A phenylalanine sits in a loop beside the helices of this target, a DUF2203 domain-containing protein from unclassified candidate division NC10.

Target sequence: MARRYFTVEEANALLPELRVILEHLQARRRELEERQQALERIRQQAGENGYRLGGEGFLRLKREAESILEQCSAAVTQIETLGCLLKDFHLGLVDFPFLHEGREVLLCWKPDEAEVAYWHGLTEGFAGRKPIRPQTVS

The starting minibinder, with 74 residues and two helices: MSERRRYSEEERRRLVREVKEIIELIKKFMKRLLRAEERSGDGSSPSSSSFYRFLEALAEQWGDLLAEIEEANQ

Backbone model:
């Protein structure tokens, strides 16, 4: 199956939808971190003072964590279905397959940026990104 | 003082099953991300970067709990 390549205009057209998906993903990540902290407390209590893991609180925690994981997976799937690549979970960094002068590269964007303005080669990553247009026509 | 972290054999088997379920869910997501990365061709990171590592850490934490449950009734 051929990879989808974006124009800059096509990538920018997706940003409103991507912002919604990424906000959802970040909220779910935070909730999952809270459940992980709760799990750590339960693990420590079971080791120190005989706390039992089999109660309703533990089972609820486990089921909630599973539901949150499924929502995270669904959010990643939505991004991939749009043809994008989620590259950094914490920054919300998204790459778009792009042809630059006939070469396969990646447009690169994160939500604190108003528009898609950078690209990088397949092996360069975020640190090596370059402006799409060094001269902006106003 | 009686230890409360010990489990009946039935409780232990149930807890092991419950914890293994979420570990397998996490691993399923990790495998999916690896397949997606093979298609992307991003050579800077062979695995999905921060999301894969996040899932890895989650699996480790649940795995530590599984080991503690299994050890509690040894």
């Amino acid at each position: 199956m051929a990879r989808r390549y974006f124009t800059v205009e096509e990538a920018n057209a997706l940003l409103p939808e991507l912002r919604v998906i990424l906000e959802h993903l970040q909220a779910r990540r935070r909730e999952l971190e809270e459940r992980q902290q709760a799990l750590e407390r339960i693990r420590q209590q079971a080791g120190e003072n005989g706390y039992r893991l089999g109660g309703e609180g533990f089972l609820r925690l486990k089921r909630e964590a599973e539901s949150i994981l499924e929502q995270c997976s669904a959010a990643v799937t939505q991004i991939e279905t749009l043809g994008c690549l989620l590259k950094d979970f914490h920054l919300g960094l998204v790459d778009f397959p792009f042809l630059h002068e006939g070469r396969e590269v990646l447009l690169c964007w994160k939500p604190d940026e108003a528009e898609v303005a950078y690209w990088h080669g397949l092996t360069e990553g975020f640190a090596g990104r370059k402006p799409i247009r060094p001269q902006t026509v106003s | 003082m009686s230890e409360r972290r010990r489990y009946s054999e039935e409780e232990r088997r149930r807890l092991v099953r419950e914890v293994k379920e979420i570990i397998e869910l996490i691993k399923k997501f990790m495998k999916r991300l690896l397949r997606a990365e093979e298609r992307s061709g991003d050579g800077s990171s062979p695995s999905s970067s921060s999301f894969y590592r996040f899932l890895e850490a989650l699996a480790e934490q649940w795995g530590d709990l599984l080991a503690e449950i299994e050890e509690a009734n040894q």

All structures and binding outcomes here come from computation, not measurement. Each design makes substitutions in the parent, the best binder so far; the residues they touch belong to the target.

Binder Y7 rests on target L53, I22 on K62, A65, E66 and L69, and F51 on V76 and the loop phenylalanine, F89. What does Y7->V/I22->R/F51->M do to affinity? It lowers predicted affinity sharply. No reliable pose emerges, so contacts cannot assign blame, though arginine beside target K62 may be repelled.

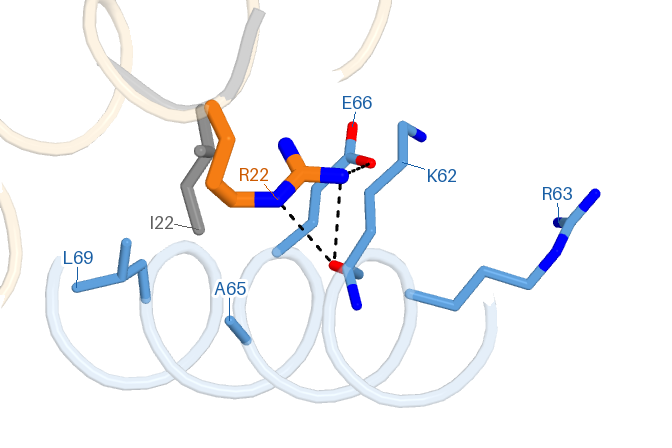
I22->R near target K62, A65, E66 and L69, with the old side chain gray, the new orange and the target blue. These views use one predicted model apiece and draw its polar contacts as dashes; the text follows the consensus of the predictions, so the two can differ.

Does R4->E/I22->F/S49->A push affinity up or down, replacing that same isoleucine and light contacts with target Y51 and K87? Down, by prediction. F22 keeps isoleucine's partners, but the pose shifts and binder E21 loses its salt bridge to target K62. The ring may be too bulky.

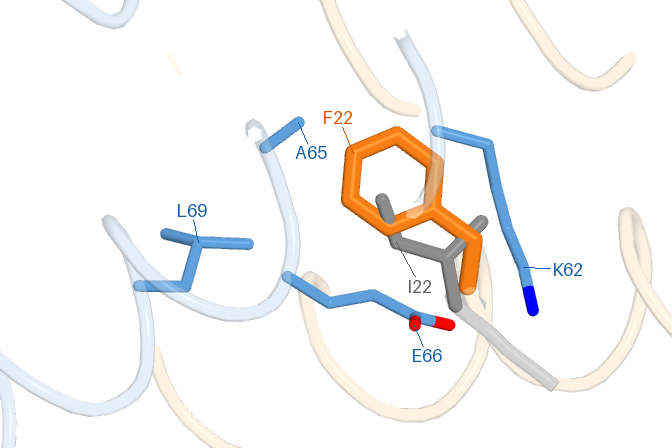
I22->F among target K62, A65, E66 and L69.

Binder E18 lies against target L59 and forms a salt bridge with K62. Is E18->D a poorer binder than the parent? No, it is predicted to be equivalent. The shorter D18 merely rests on K62, suggesting the bridge is dispensable.

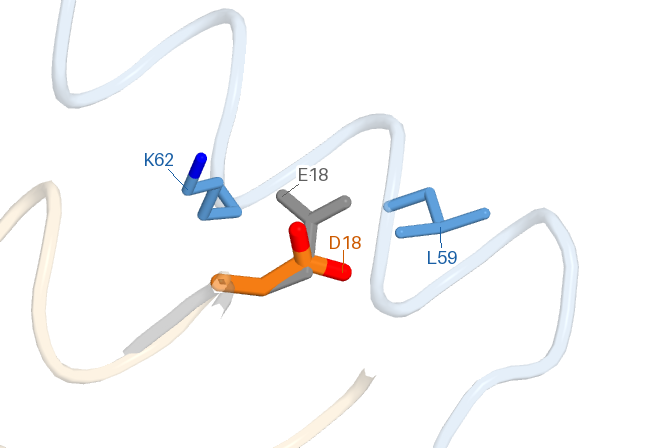
E18->D beside target L59 and K62.

Suppose I22->Q alone replaces the isoleucine lying on target K62, A65, E66 and L69. Is that an upgrade? No, a predicted downgrade. Q22 keeps K62 and E66 but loses the nonpolar A65 and L69. A longer, polar side chain probably fits this patch poorly.

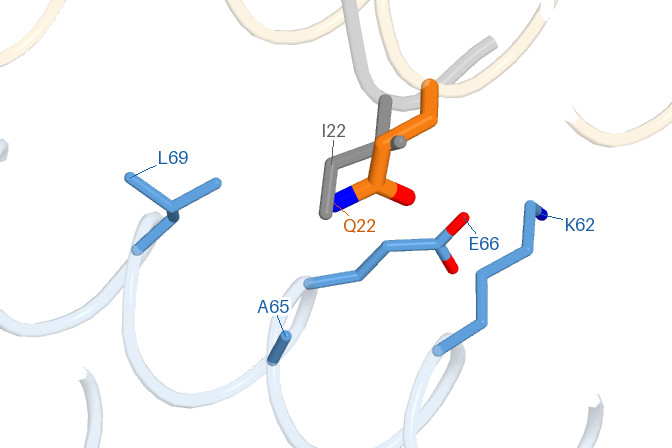
I22->Q with target K62, A65, E66 and L69.

Binder R5, in a loop, grazes target G47 and Y51. What does R5->Q do to affinity? Nothing meaningful, as modelled. Q5 still brushes Y51, and the lost charge apparently matters little.

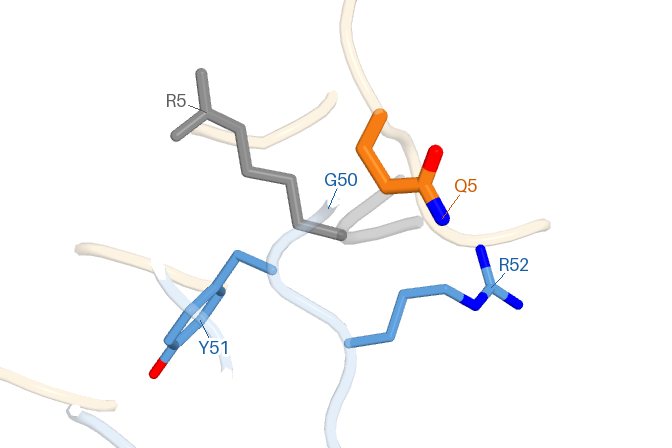
R5->Q near target G50, Y51 and R52, with the old binder overlaid on the new pose.

Binder Y7 touches target L53, R14 hydrogen-bonds to the G54 backbone, and E21 pairs with K62 near the like-charged E66. Which way does Y7->L/R14->T/E21->V move affinity? Neither way, the prediction suggests. L7 settles on target G50 and Y51, T14 has no lasting contact, and V21 skims K62 and E66. Relief from repulsion may offset the lost bonds.

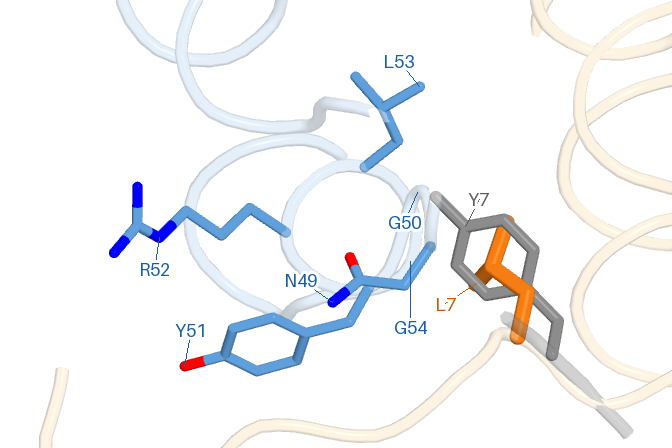
Y7->L beside target G50, Y51 and L53.

On the second helix, binder Q61 hydrogen-bonds to target Q36 and touches L39, while E68 pairs with R43. Is I22->G/Q61->N/E68->Y, which also strips the isoleucine from target A65 and L69, a poorer binder? No, computed binding is similar. G22 only grazes E66 and N61 rests on Q36, but Y68 hydrogen-bonds to the target backbone at A46, G47 and Y51 and touches L53. These gains may compensate for the losses.

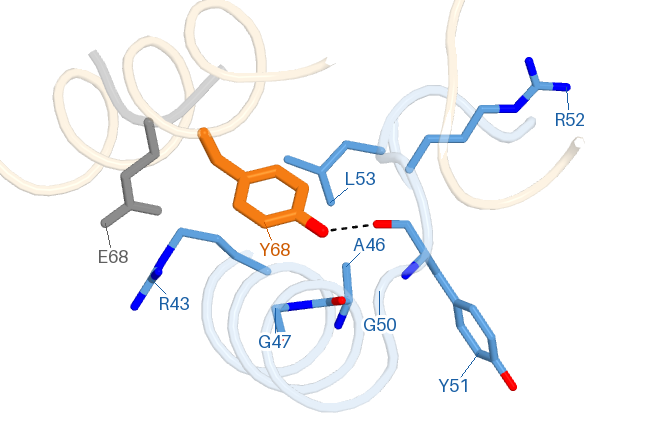
E68->Y near target R43, A46, G47, Y51 and L53.

Binder S44 brushes target L122 from the connecting loop. Would S44->A be an upgrade? More of a wash, by prediction. A44 makes no stable contact, so the hydroxyl probably contributes little.

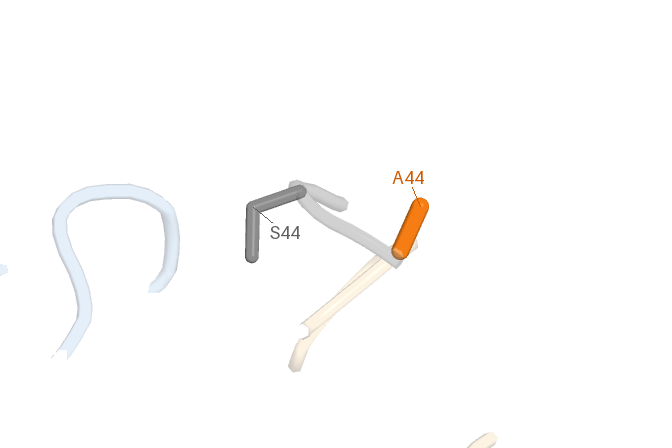
S44->A, with the old binder overlaid on the new pose and no target residue close enough to draw.

Binder R5 grazes target G47 and Y51, L15 lies on L53 and F58, and F51 on V76 and F89. What does R5->I/L15->A/F51->R do to affinity? Predicted affinity holds steady. I5 meets target Y51 and R52, A15 just reaches F58, and R51 lies along K87 and D88, bonding to the K87 backbone. New contacts plausibly balance the lost hydrophobic packing.

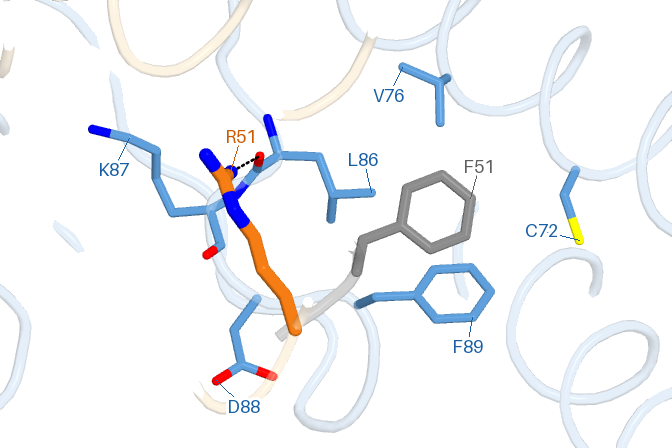
F51->R among target V76, K87, D88 and F89.

Binder R6 skims target R52, G43 skims L122 and T123, and E68 pairs with R43. Does R6->E/G43->P/E68->D send affinity up or down? Neither, as computed. E6 and P43 hold no contacts, while D68 preserves the salt bridge, so a shorter acid seems sufficient.

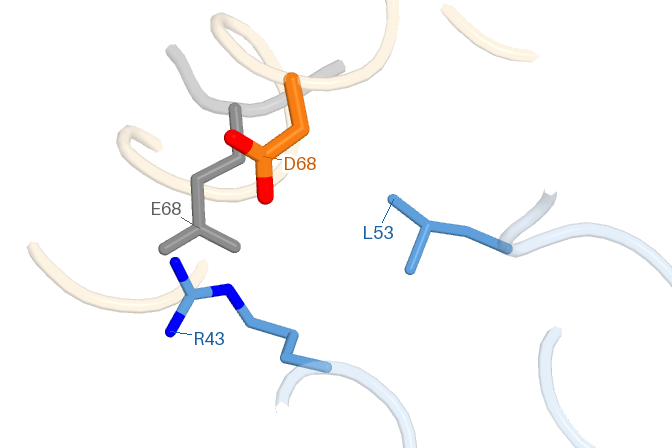
E68->D beside target R43 and L53.

Binder S40 touches target L85 and shares a backbone hydrogen bond with R3. Is S40->E a poorer binder? No, it is expected to match the parent. E40 only brushes L85, suggesting serine's contacts are minor.

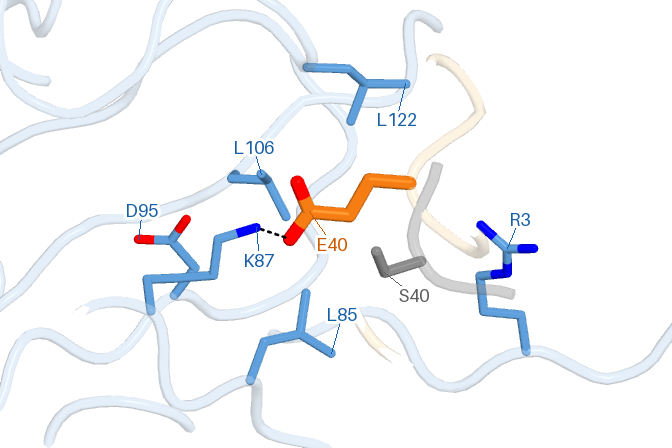
S40->E near target R3, L85 and K87.

Binder R4 grazes target Y51, L15 covers L53 and F58, and I26 meets L69. Suppose R4->E/L15->W/I26->M goes in: is it an upgrade? No, a predicted tie. E4 loses contact, W15 lies on target G55 and F58, and M26 keeps L69. Both hydrophobic positions appear tolerant of shape.

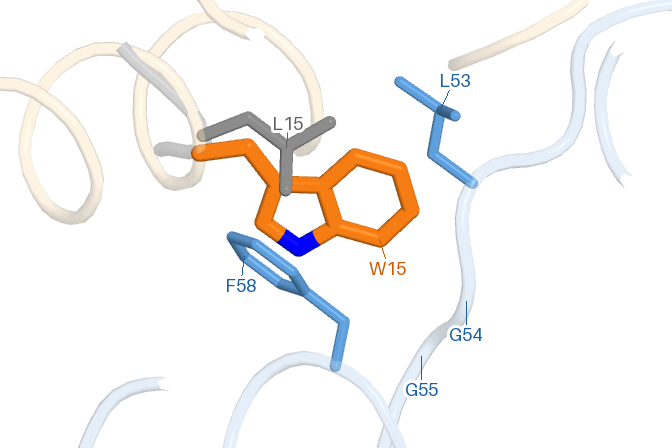
L15->W against target L53, G55 and F58.

Binder Q61 hydrogen-bonds to the side chain and backbone of target Q36 and touches L39. What does Q61->T do to affinity? It raises predicted affinity, and this design becomes the parent. T61 keeps L39 and hydrogen-bonds to both Q36 and E40. Threonine's compact pairing of hydroxyl and methyl probably suits this partly polar, partly oily spot.

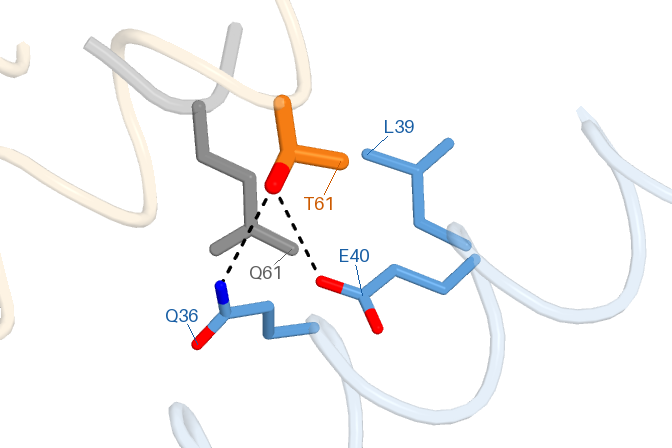
Q61->T with target Q36, L39 and E40.

Binder L55 brushes target L32 and L69, W62 nestles against L39, F58 and K62, and D64 touches R43. Which way would you expect L55->Y/W62->G/D64->Q to push affinity? Far down, in the prediction. No trustworthy pose remains. Glycine removes a large ring and tends to destabilize helices, making it the likeliest cause, although it is not tested alone.

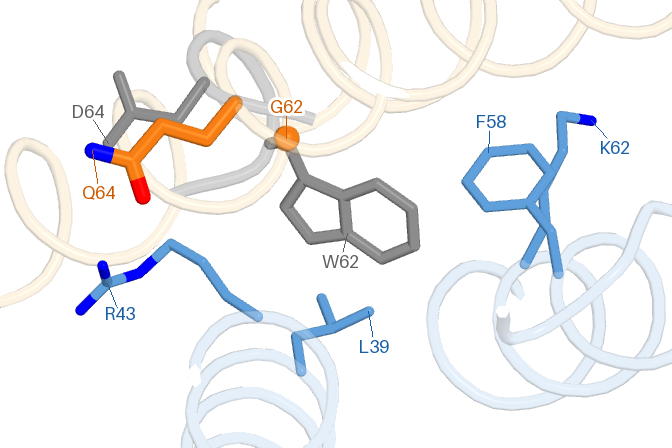
W62->G/D64->Q near target L39, R43, F58 and K62.

Binder L33, E37 and S49 have no lasting target contacts. Is L33->M/E37->Y/S49->D a poorer binder than the parent? No, it is predicted to bind better and becomes the parent, retaining T61. All three new side chains meet target F89, and D49 hydrogen-bonds to the backbone of F89 and H90 despite the nearby acid D88. Enclosing the ring likely helps, but no single substitution can take credit.

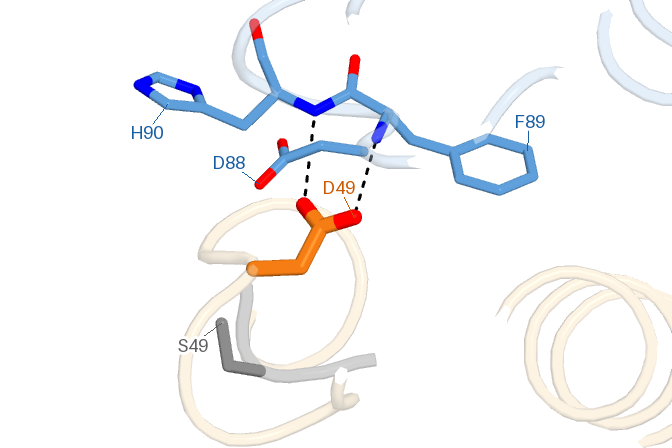
S49->D beside target D88, F89 and H90.

Binder S40 now hydrogen-bonds to target K87. Would swapping in S40->N be an upgrade? No, modelled binding is about level. N40 rests on K87 and bonds to its backbone, while binder Y37 loses target F89, perhaps an even trade.

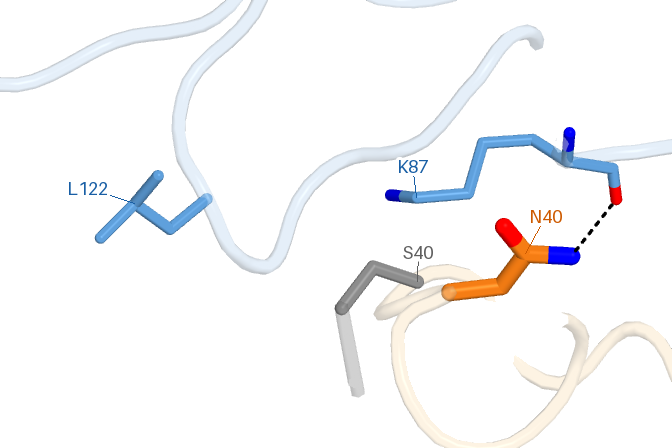
S40->N near target K87 and L122.

Binder E11 forms a salt bridge with target R52. What does E11->M do to affinity? Predicted affinity hardly moves. M11 finds no stable partner; the bridge may be worth little because water competes for both charges.

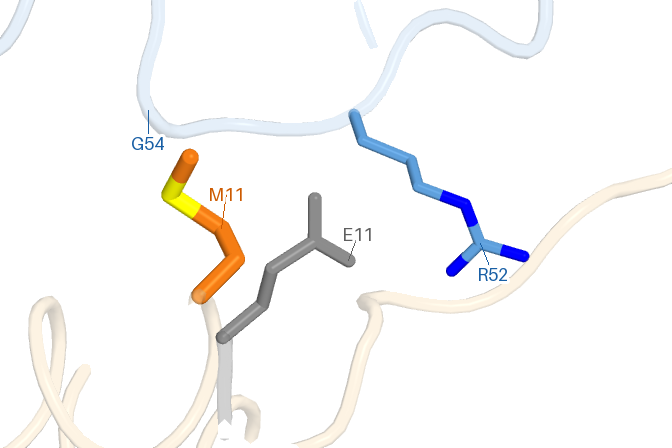
E11->M near target R52 and G54.

Binder E18 still touches target L59 and pairs with K62. Does E18->Y push affinity up or down? Neither, it seems from the prediction. Y18 lies against both residues without a salt bridge, again suggesting that the charge is optional.

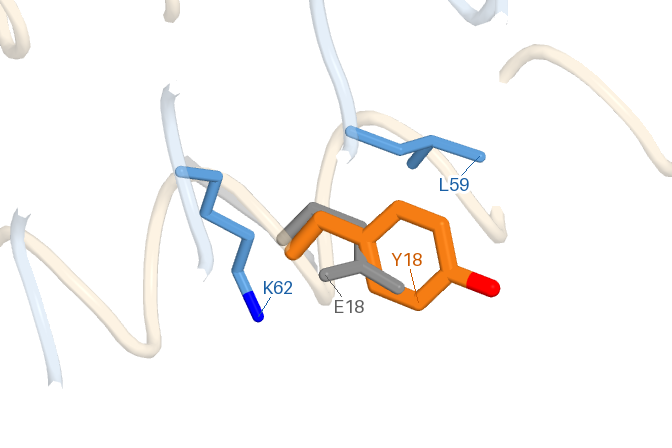
E18->Y beside target L59 and K62.

Binder L25 touches target E66 and L69, F29 spans C72, S73, V76 and F89, and L55 grazes L32 and L69. Is L25->F/F29->L/L55->F a poorer binder? Yes, by prediction. F25 meets target L69 and E70 and F55 meets L32, but L29 keeps only S73. Losing the ring's reach is a plausible cause, though the substitutions are not separated.

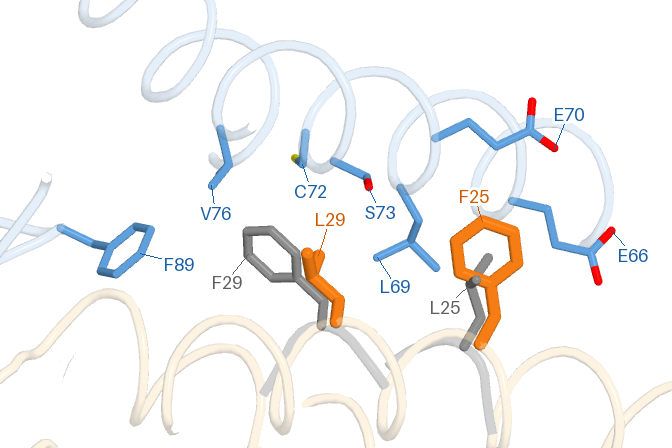
F29->L/L25->F along target L69, E70, S73, V76 and F89.

The best design overall carries L33->M/E37->Y/S49->D/Q61->T and is predicted to bind better than the start: MSERRRYSEEERRRLVREVKEIIELIKKFMKRMLRAYERSGDGSSPSSDSFYRFLEALAETWGDLLAEIEEANQ

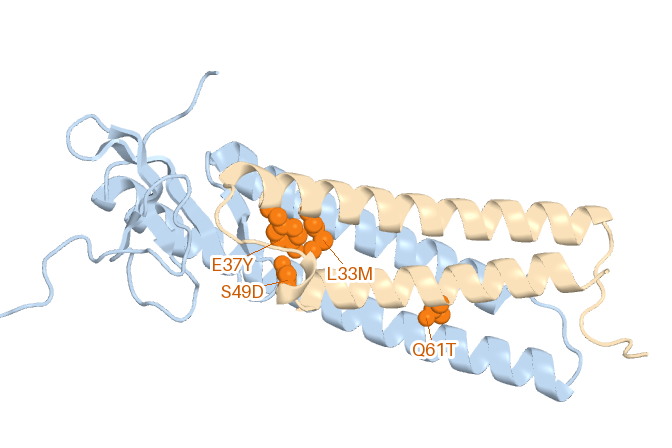
The final complex, with the target pale blue, the binder pale orange and the substituted side chains as orange spheres.

The predictions favor a binder that surrounds target F89 with aromatic and nonpolar side chains, here F29, M33, Y37 and F51, while binder D49 accepts hydrogen bonds from that loop's backbone. Along the target's helices, they favor isoleucine at binder position 22, threonine at 61 bonding to target Q36, and probably the large ring of W62 against target L39 and F58. Binder F54, L58 and L65 extend this nonpolar face but are untested. The salt bridges from binder E11 and E18 each appear expendable, and the lightly touching loop positions 5 and 44 tolerate change.

The predictions disfavor glutamine at binder position 22. Less certainly, since the evidence comes from combined substitutions, they also argue against arginine or phenylalanine there, and against giving up the rings of binder F29 and W62.